A glycine sits in the middle of one helix of FliS, a flagellar secretion chaperone from Clostridia. With no side chain of its own, it leaves a shallow dip in the surface, bordered by leucine and isoleucine and ringed by charged residues. This patch is the site for the series of nanobody variants below.

The target sequence: MQNPYEKYRQQSVMTMTQGDMISLLYSELGDRLGKGLICLENKDYEGCNTAFKKAQEILTHLTATLDRKYEVADKLAALYDFFKYQIIQSNIRKEAGPVEEILPMIKELQEVFVQADKQVRIENSVG

The starting nanobody: QLQLVESGGGLVQPGGSLRLSCEASGFTFSTSIMAWYRQAPGKQRELVAFILPSGSGFYADSVKGRFTISRDNAKNTVYLQMNSLRPEDTAIYYCAKRVPTPIGGYENYWGKGTPVTVSS

Folding the sequences together gives this model.
């Protein structure tokens, strides 16, 4: 007979991984862009390049995890491509503007995913 | 008539704390990105932290974990809580508003600065 506590732990981990992982990736994306902007302003171009390349990797992962069965996934993929383009432009030009434009958008998207995930958890815990 | 007035600087011993304030007027504070810079003697002015209108703060590695930037949109004020201060934090600290330019990029409007000295 399996331990009932272990079954609940497994289900809890599986239930929270998709939503929580996306929120964590958005948080890391924002942190990398913010660090890159500070590096850029302070003329630490090596630190800027490292931070922006990591941000691009996160966006590539987010794009790869989209479920293309849904129409919203195509719109998000296009938005992630735009974000990657702006990061590249900021890095090539050594100008903060392109990344400063997208950073607030990324934080708004993060909040949308946090609110959506919170609602799912409430409905599941009641149900 | 954009104005940024910093306060809260002073002399403090290593390991101590200070809270800087920057009261802003002459622009829509609640939608602006605000920043703290510092300039140590003989060095270039450097960006220490910035904060989005939403309240999300970002920090240079040299101060992360010790400094906290925050804002009160009702009071048009941005703060820098500085903990575990070190002698290398000695500088004039400047509040700044980051202003986008029409040709791309941005520029800063600066306050007068508030001096912080960390020494035993």

Nothing here is measured in a lab: every structure and every outcome is a computed prediction. Residues are numbered sequentially along each chain, with no antibody numbering scheme.

The glycine is the target's G34. In the starting model, the nanobody's CDR2 loop covers it and the nearby L37, I38 and L103, using F50, L52 and F58. From the framework, Y37 hydrogen-bonds to target E41, L47 meets target I38, E41 and N42, and D61 pairs with target K35. From CDR3, R98 and Y106 reach target E100. Each variant is built on the best design so far, called the baseline, and compared with it.

## Positions 56, 58 and 98

What do S56->Y, F58->Y and R98->N do together? On the target, S56 grazes K107, F58 rests on D31, G34 and L103, and R98 forms a salt bridge with E100.

The combination is predicted to diminish binding, and the model finds no reliable pose. Losing the charge pair is a plausible cause, but the three effects can't be separated.

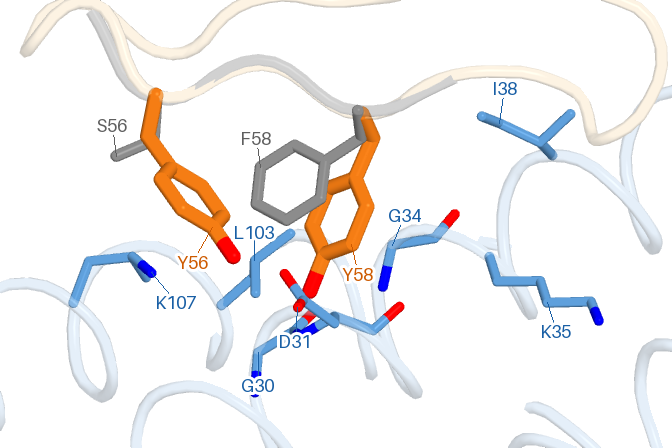
F58->Y and S56->Y laid onto the baseline's pose near target G34, L103 and K107, with old side chains gray, new ones orange and target residues blue. Throughout, dashed lines are the polar contacts of just the one model drawn; the discussion ignores those that don't recur across predictions.

## Moving hydroxyls around

How about F50->Y, S56->V and Y106->F? F50 covers target G34, L37, I38 and L103, while S56 brushes target K107 and Y106 leans on target E100.

This variant is predicted to destabilize the complex, and its placement is uncertain. A hydroxyl at position 50 may sit poorly among hydrophobic neighbors, though either other mutation could contribute.

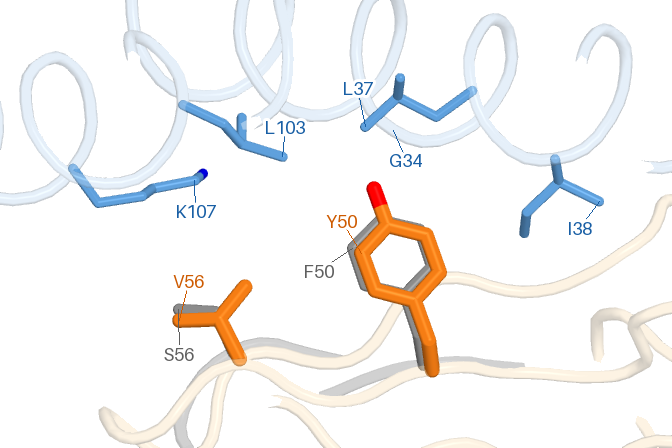
F50->Y and S56->V with target G34, L37, I38, L103 and K107.

## Serine at 103

Does I103->S matter, given that this CDR3 isoleucine has no lasting contact with the target?

It is predicted to boost binding greatly, and S103 enters the baseline. The serine has no lasting contact either, so contacts don't explain the gain. Perhaps a small polar residue suits the loop's shape or its exposure to water.

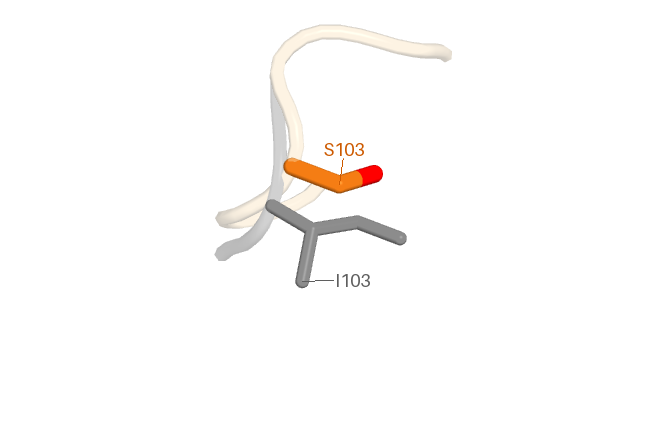
I103->S in the nanobody, with no target residue close enough to draw.

## One mutation in each CDR

What follows from I33->F, F58->Y and N108->I? I33 only skims target E100, F58 lies on target G34 and L103, and N108 just reaches target E41.

The trio is predicted to stabilize the complex, and all three carry forward. F33 now presses against target E100 and P104, Y58 and I108 keep their predecessors' contacts, and nanobody Y106 stops leaning on target E100. The new ring might help by covering more surface, but this variant can't assign the credit.

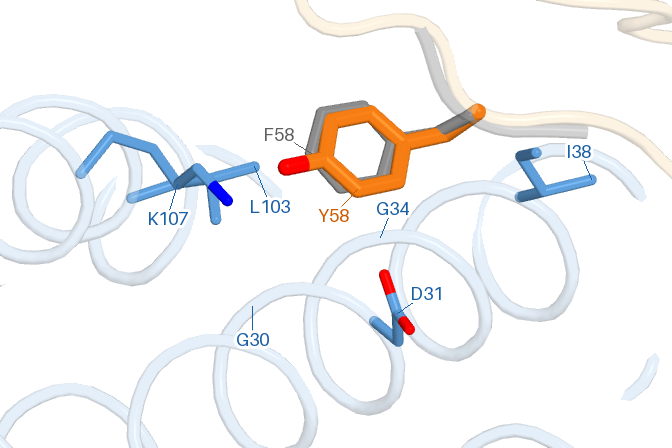
F58->Y beside target G30, D31, G34 and L103.

## Aspartate at 54

S54, in CDR2, has no regular partner on the target. What does S54->D do?

Predicted binding is about the same, so the baseline keeps serine. The aspartate only grazes target K107, probably too loosely for the opposite charges to count.

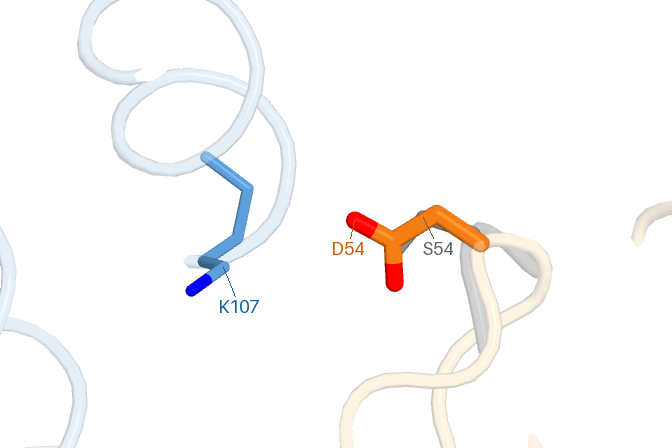
S54->D near target K107.

## Isoleucine at 50

What happens with F50->I, which swaps the ring over target G34, L37, I38 and L103 for a branched hydrophobic side chain?

The swap is predicted to diminish binding. I50 holds on to target L37 and I38 but loses G34 and L103, while nanobody Y58 picks up target G30. Isoleucine seems to have suitable chemistry but too little breadth to span the patch.

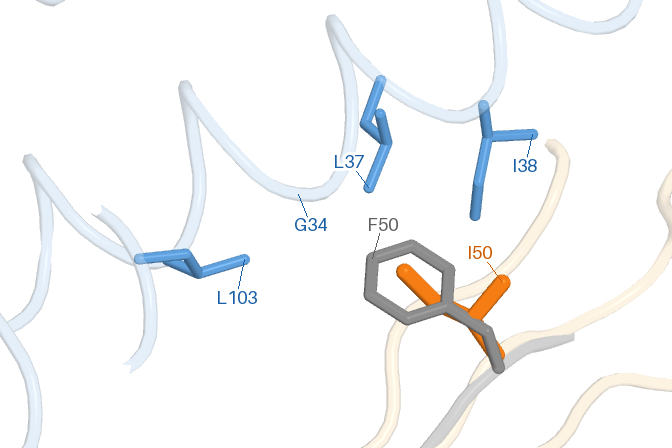
F50->I against target G34, L37, I38 and L103.

## Two leucines and a histidine

How do Y58->L, Y106->H and I108->L fare? Y58 lies on target G34 and L103. In this baseline, Y106 touches target A96 and hydrogen-bonds to E41, which the nanobody's I108 also brushes.

Together they are predicted to destabilize the complex severely, leaving no dependable pose. Leucine may fit over the glycine less well than a flat ring does, although that change isn't isolated.

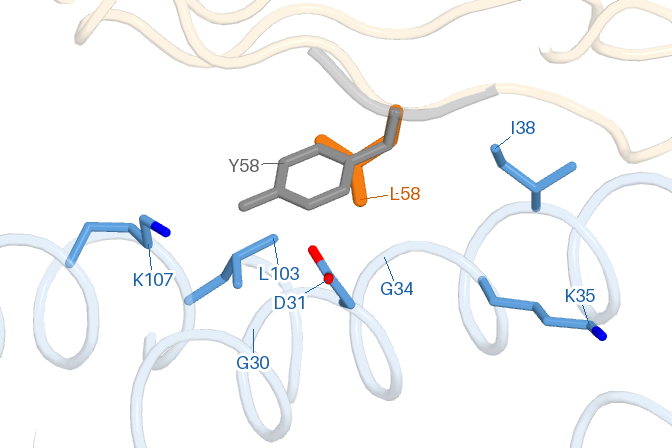
Y58->L laid onto the baseline's pose near target D31, G34 and L103.

## Serine at 50

What if F50->S puts a small polar residue where the ring meets target G34, L37, I38 and L103?

This single mutation is predicted to diminish binding sharply, and the model can no longer place the nanobody with confidence. Serine probably leaves the hydrophobic center of the site unfilled.

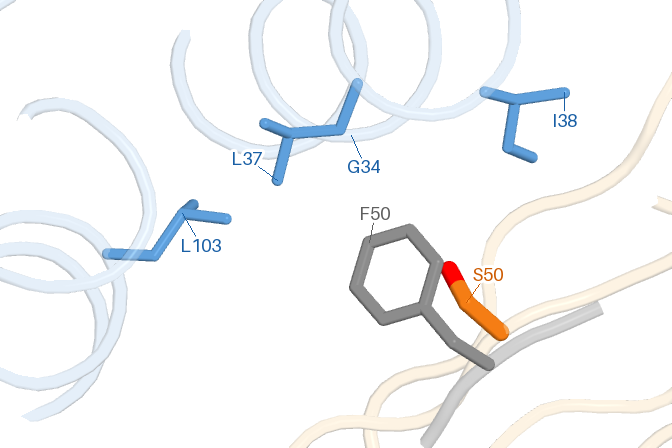
F50->S with target G34, L37, I38 and L103.

## Positions 33, 105 and 106

What is the net effect of F33->A, G105->N and Y106->R? F33 rests on target E100 and P104, G105 has no steady partner, and Y106 contacts target E41 and A96.

Predicted stability hardly moves, and the baseline stands. Neither A33 nor N105 holds a contact, while R106 forms salt bridges with target E41 and E100. Those may offset the lost ring, or F33 may simply contribute little.

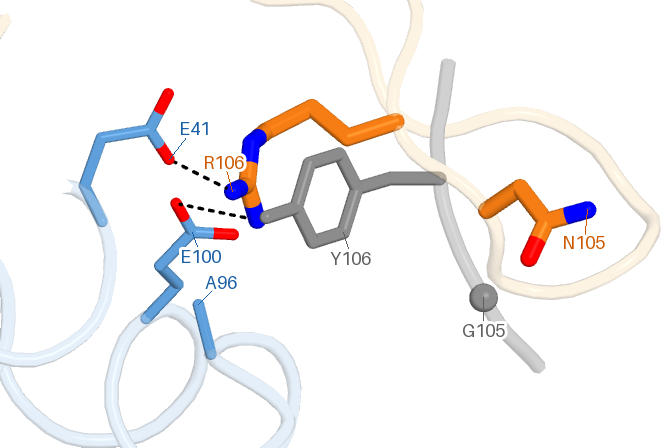
Y106->R and G105->N near target E41, A96 and E100.

## Phenylalanine at 58

Does the hydroxyl on the ring over target G34 and L103 matter? Y58->F removes it.

Binding is predicted to stay roughly level, and Y58 remains. F58 covers the same residues, and nanobody Y106 gains a hydrogen bond to target E100. This suggests that the earlier triple mutation owed its gain to position 33, position 108 or both.

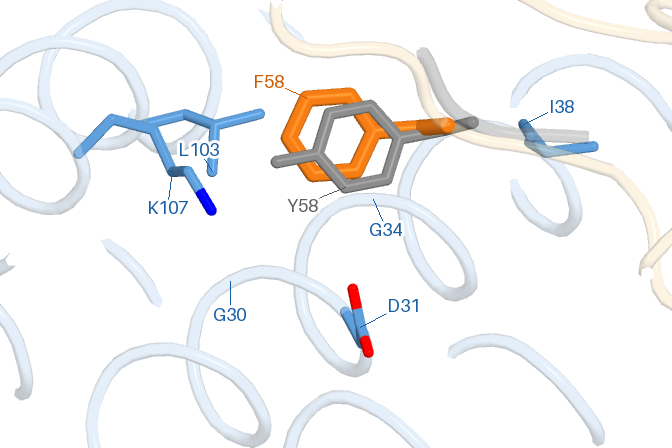
Y58->F beside target G30, D31, G34 and L103.

## Aspartate at 56

S56 sits just within reach of target K107. What comes of giving it a negative charge with S56->D?

The prediction is essentially unchanged, so serine stays. Yet D56 lies against that lysine and forms a salt bridge, and nanobody Y106 adds packing and a hydrogen bond with target E100. A charge pair at the rim may earn little more than it costs in lost hydration.

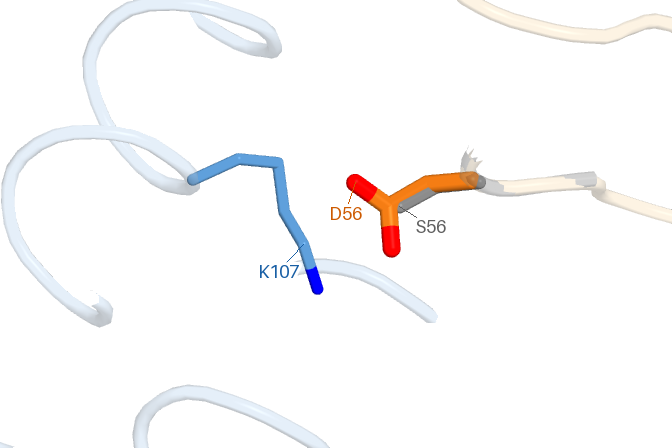
S56->D next to target K107.

## Positions 33, 50 and 98

How does the complex respond to F33->E, F50->Q and R98->I? F33 touches target E100 and P104, F50 spans the patch around target G34, and R98 forms salt bridges with target E41 and E100.

The set is predicted to destabilize it heavily, and no trustworthy pose emerges. Each mutation is a suspect: glutamate brings like charge toward target E100, glutamine puts a polar group on the hydrophobic patch, and isoleucine cannot form salt bridges.

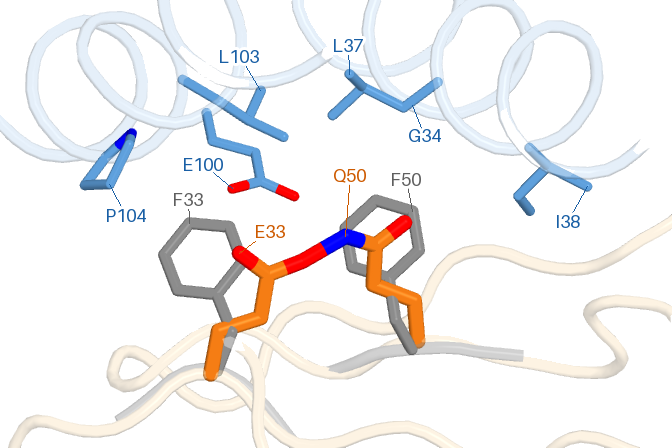
F50->Q and F33->E laid onto the baseline's pose near target G34, I38, E100 and P104.

## Three aromatic positions

What about F50->Y, Y58->P and Y106->F? F50 and Y58 share target G34 and L103, and Y106 meets target E41 and A96.

This variant is predicted to diminish binding steeply, with no settled pose to inspect. Proline removes an aromatic ring and may distort the backbone. However, the other two mutations also appeared together in an earlier unfavorable variant, so proline need not be the only cause.

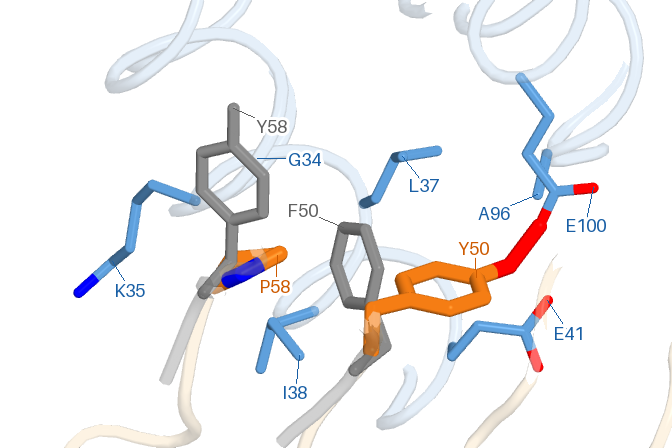
F50->Y and Y58->P with target G34, K35, L37 and I38.

## Rearranging positive charge

Where do Y58->K, R98->Y and Y106->R lead? Y58 covers target G34 and L103, R98 pairs with target E41 and E100, and Y106 contacts target E41 and A96.

They are predicted to destabilize the complex greatly. K58 pairs with target D31 and still touches G34, but loses L103. Y98 merely skims target E100, R106 forms a salt bridge with it, and nanobody D61 settles against target K35. The new charge pairs apparently can't make up for losing the ring at 58, the arginine at 98 or both.

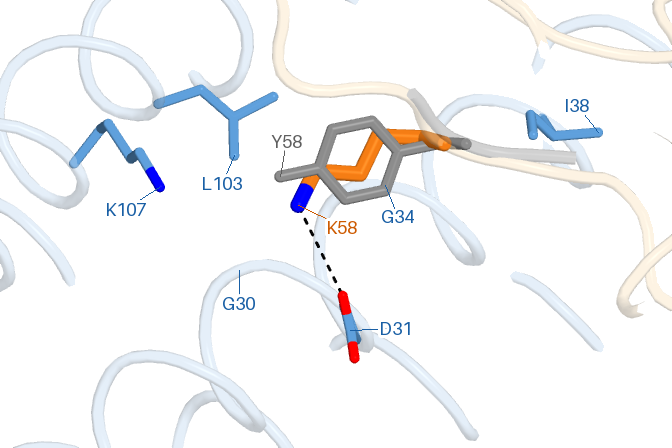
Y58->K near target D31, G34 and L103.

## Valine at 106

Y106 hydrogen-bonds to target E41 and rests on A96. What does Y106->V change?

It is predicted to boost binding, and V106 joins the baseline. Valine keeps the contact with target A96 and gives up the hydrogen bond, while nanobody Y58 gains target G30. That bond may be dispensable because the nanobody's Y37 and R98 already serve the same glutamate, and a compact side chain may let the loop settle more easily.

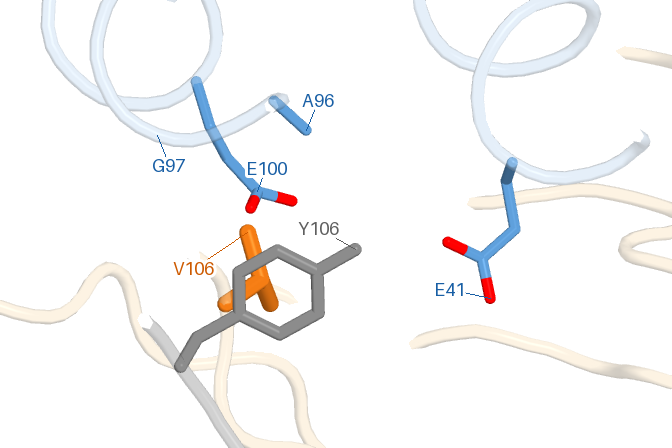
Y106->V with target E41, A96, G97 and E100.

## Arginine at 50

F50 still lies across target G34, L37, I38 and L103. What happens when F50->R puts a long, positively charged side chain there?

A large drop in binding is predicted, and the nanobody's position becomes uncertain. Burying a charge among leucine and isoleucine side chains is likely to be costly, and flexible arginine may cover the patch less well than a rigid ring.

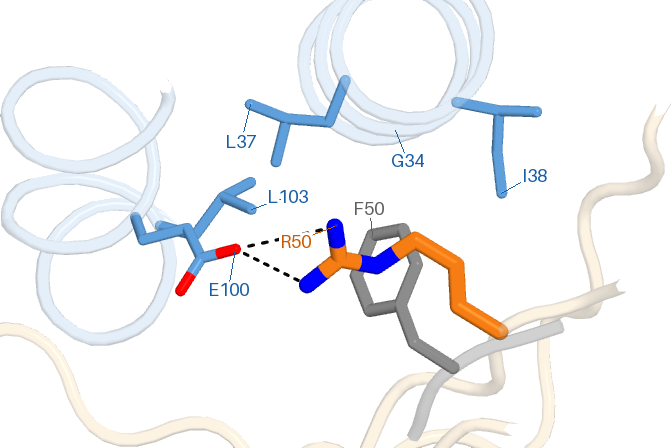
F50->R with target G34, L37, I38, E100 and L103.

## Position 58 in a new setting

With Y58 now lying across target G30, D31, G34 and L103, does Y58->F make a difference?

Once again predicted binding holds steady, and tyrosine is retained. F58 keeps only target G34 and L103, which suggests that these are the ring's important partners.

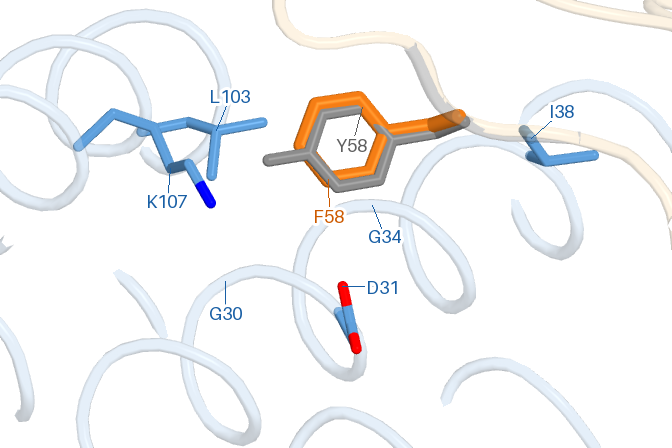
Y58->F among target G30, D31, G34 and L103.

## Aspartate at 108

I108 makes only glancing contact with target E41. What does I108->D bring?

The mutation is predicted to destabilize the complex, so isoleucine stays. D108 puts a negative charge close to target E41. Nanobody Y37 loses both its hydrogen bond and its packing with that glutamate, although R98 now presses against it, and L52 loses target K107. Repulsion probably disturbs the arrangement around the glutamate.

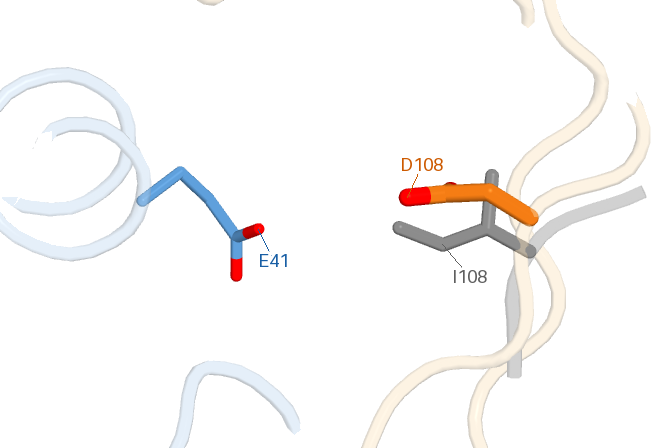
I108->D next to target E41.

## What FliS wants from a binder

The best design in the series carries I33->F, F58->Y, I103->S, Y106->V and N108->I. It is predicted to bind far better than the starting nanobody, and its interface is modelled with confidence.

Its sequence: QLQLVESGGGLVQPGGSLRLSCEASGFTFSTSFMAWYRQAPGKQRELVAFILPSGSGYYADSVKGRFTISRDNAKNTVYLQMNSLRPEDTAIYYCAKRVPTPSGGVEIYWGKGTPVTVSS

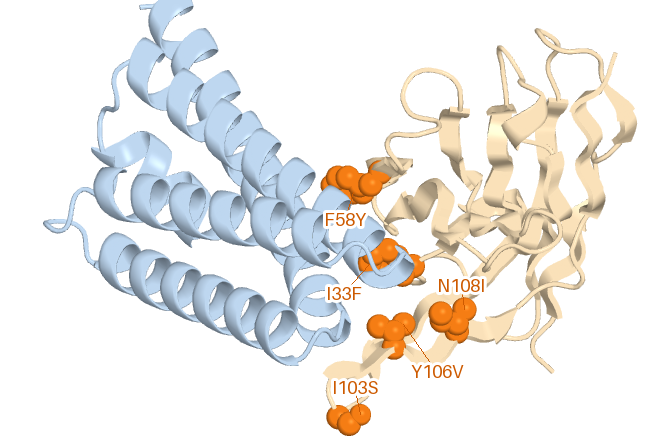
The whole final complex, with the target pale blue, the nanobody pale orange and the side chains that differ from the start as orange spheres.

Above all, the predictions favor flat rings over target G34 and its hydrophobic neighbors. Nanobody position 50 does best with phenylalanine: isoleucine falls short, and serine and arginine fare far worse. Position 58 accepts phenylalanine or tyrosine, while every variant without an aromatic ring there does poorly, though each carries other mutations too.

Around that center, the favored design pairs R98 with target E41 and E100, an arginine only ever replaced in unfavorable combinations. Framework residues Y37, L47 and D61 add contacts whose importance is untested. In CDR3, the predictions prefer valine to tyrosine at 106, beside target A96, and strongly prefer serine to isoleucine at 103, for reasons the contacts don't reveal.

Aspartates near target K107 bring no predicted gain. The changes to avoid are a negative charge at nanobody position 108, next to target E41, and a smaller, polar or charged side chain in place of F50.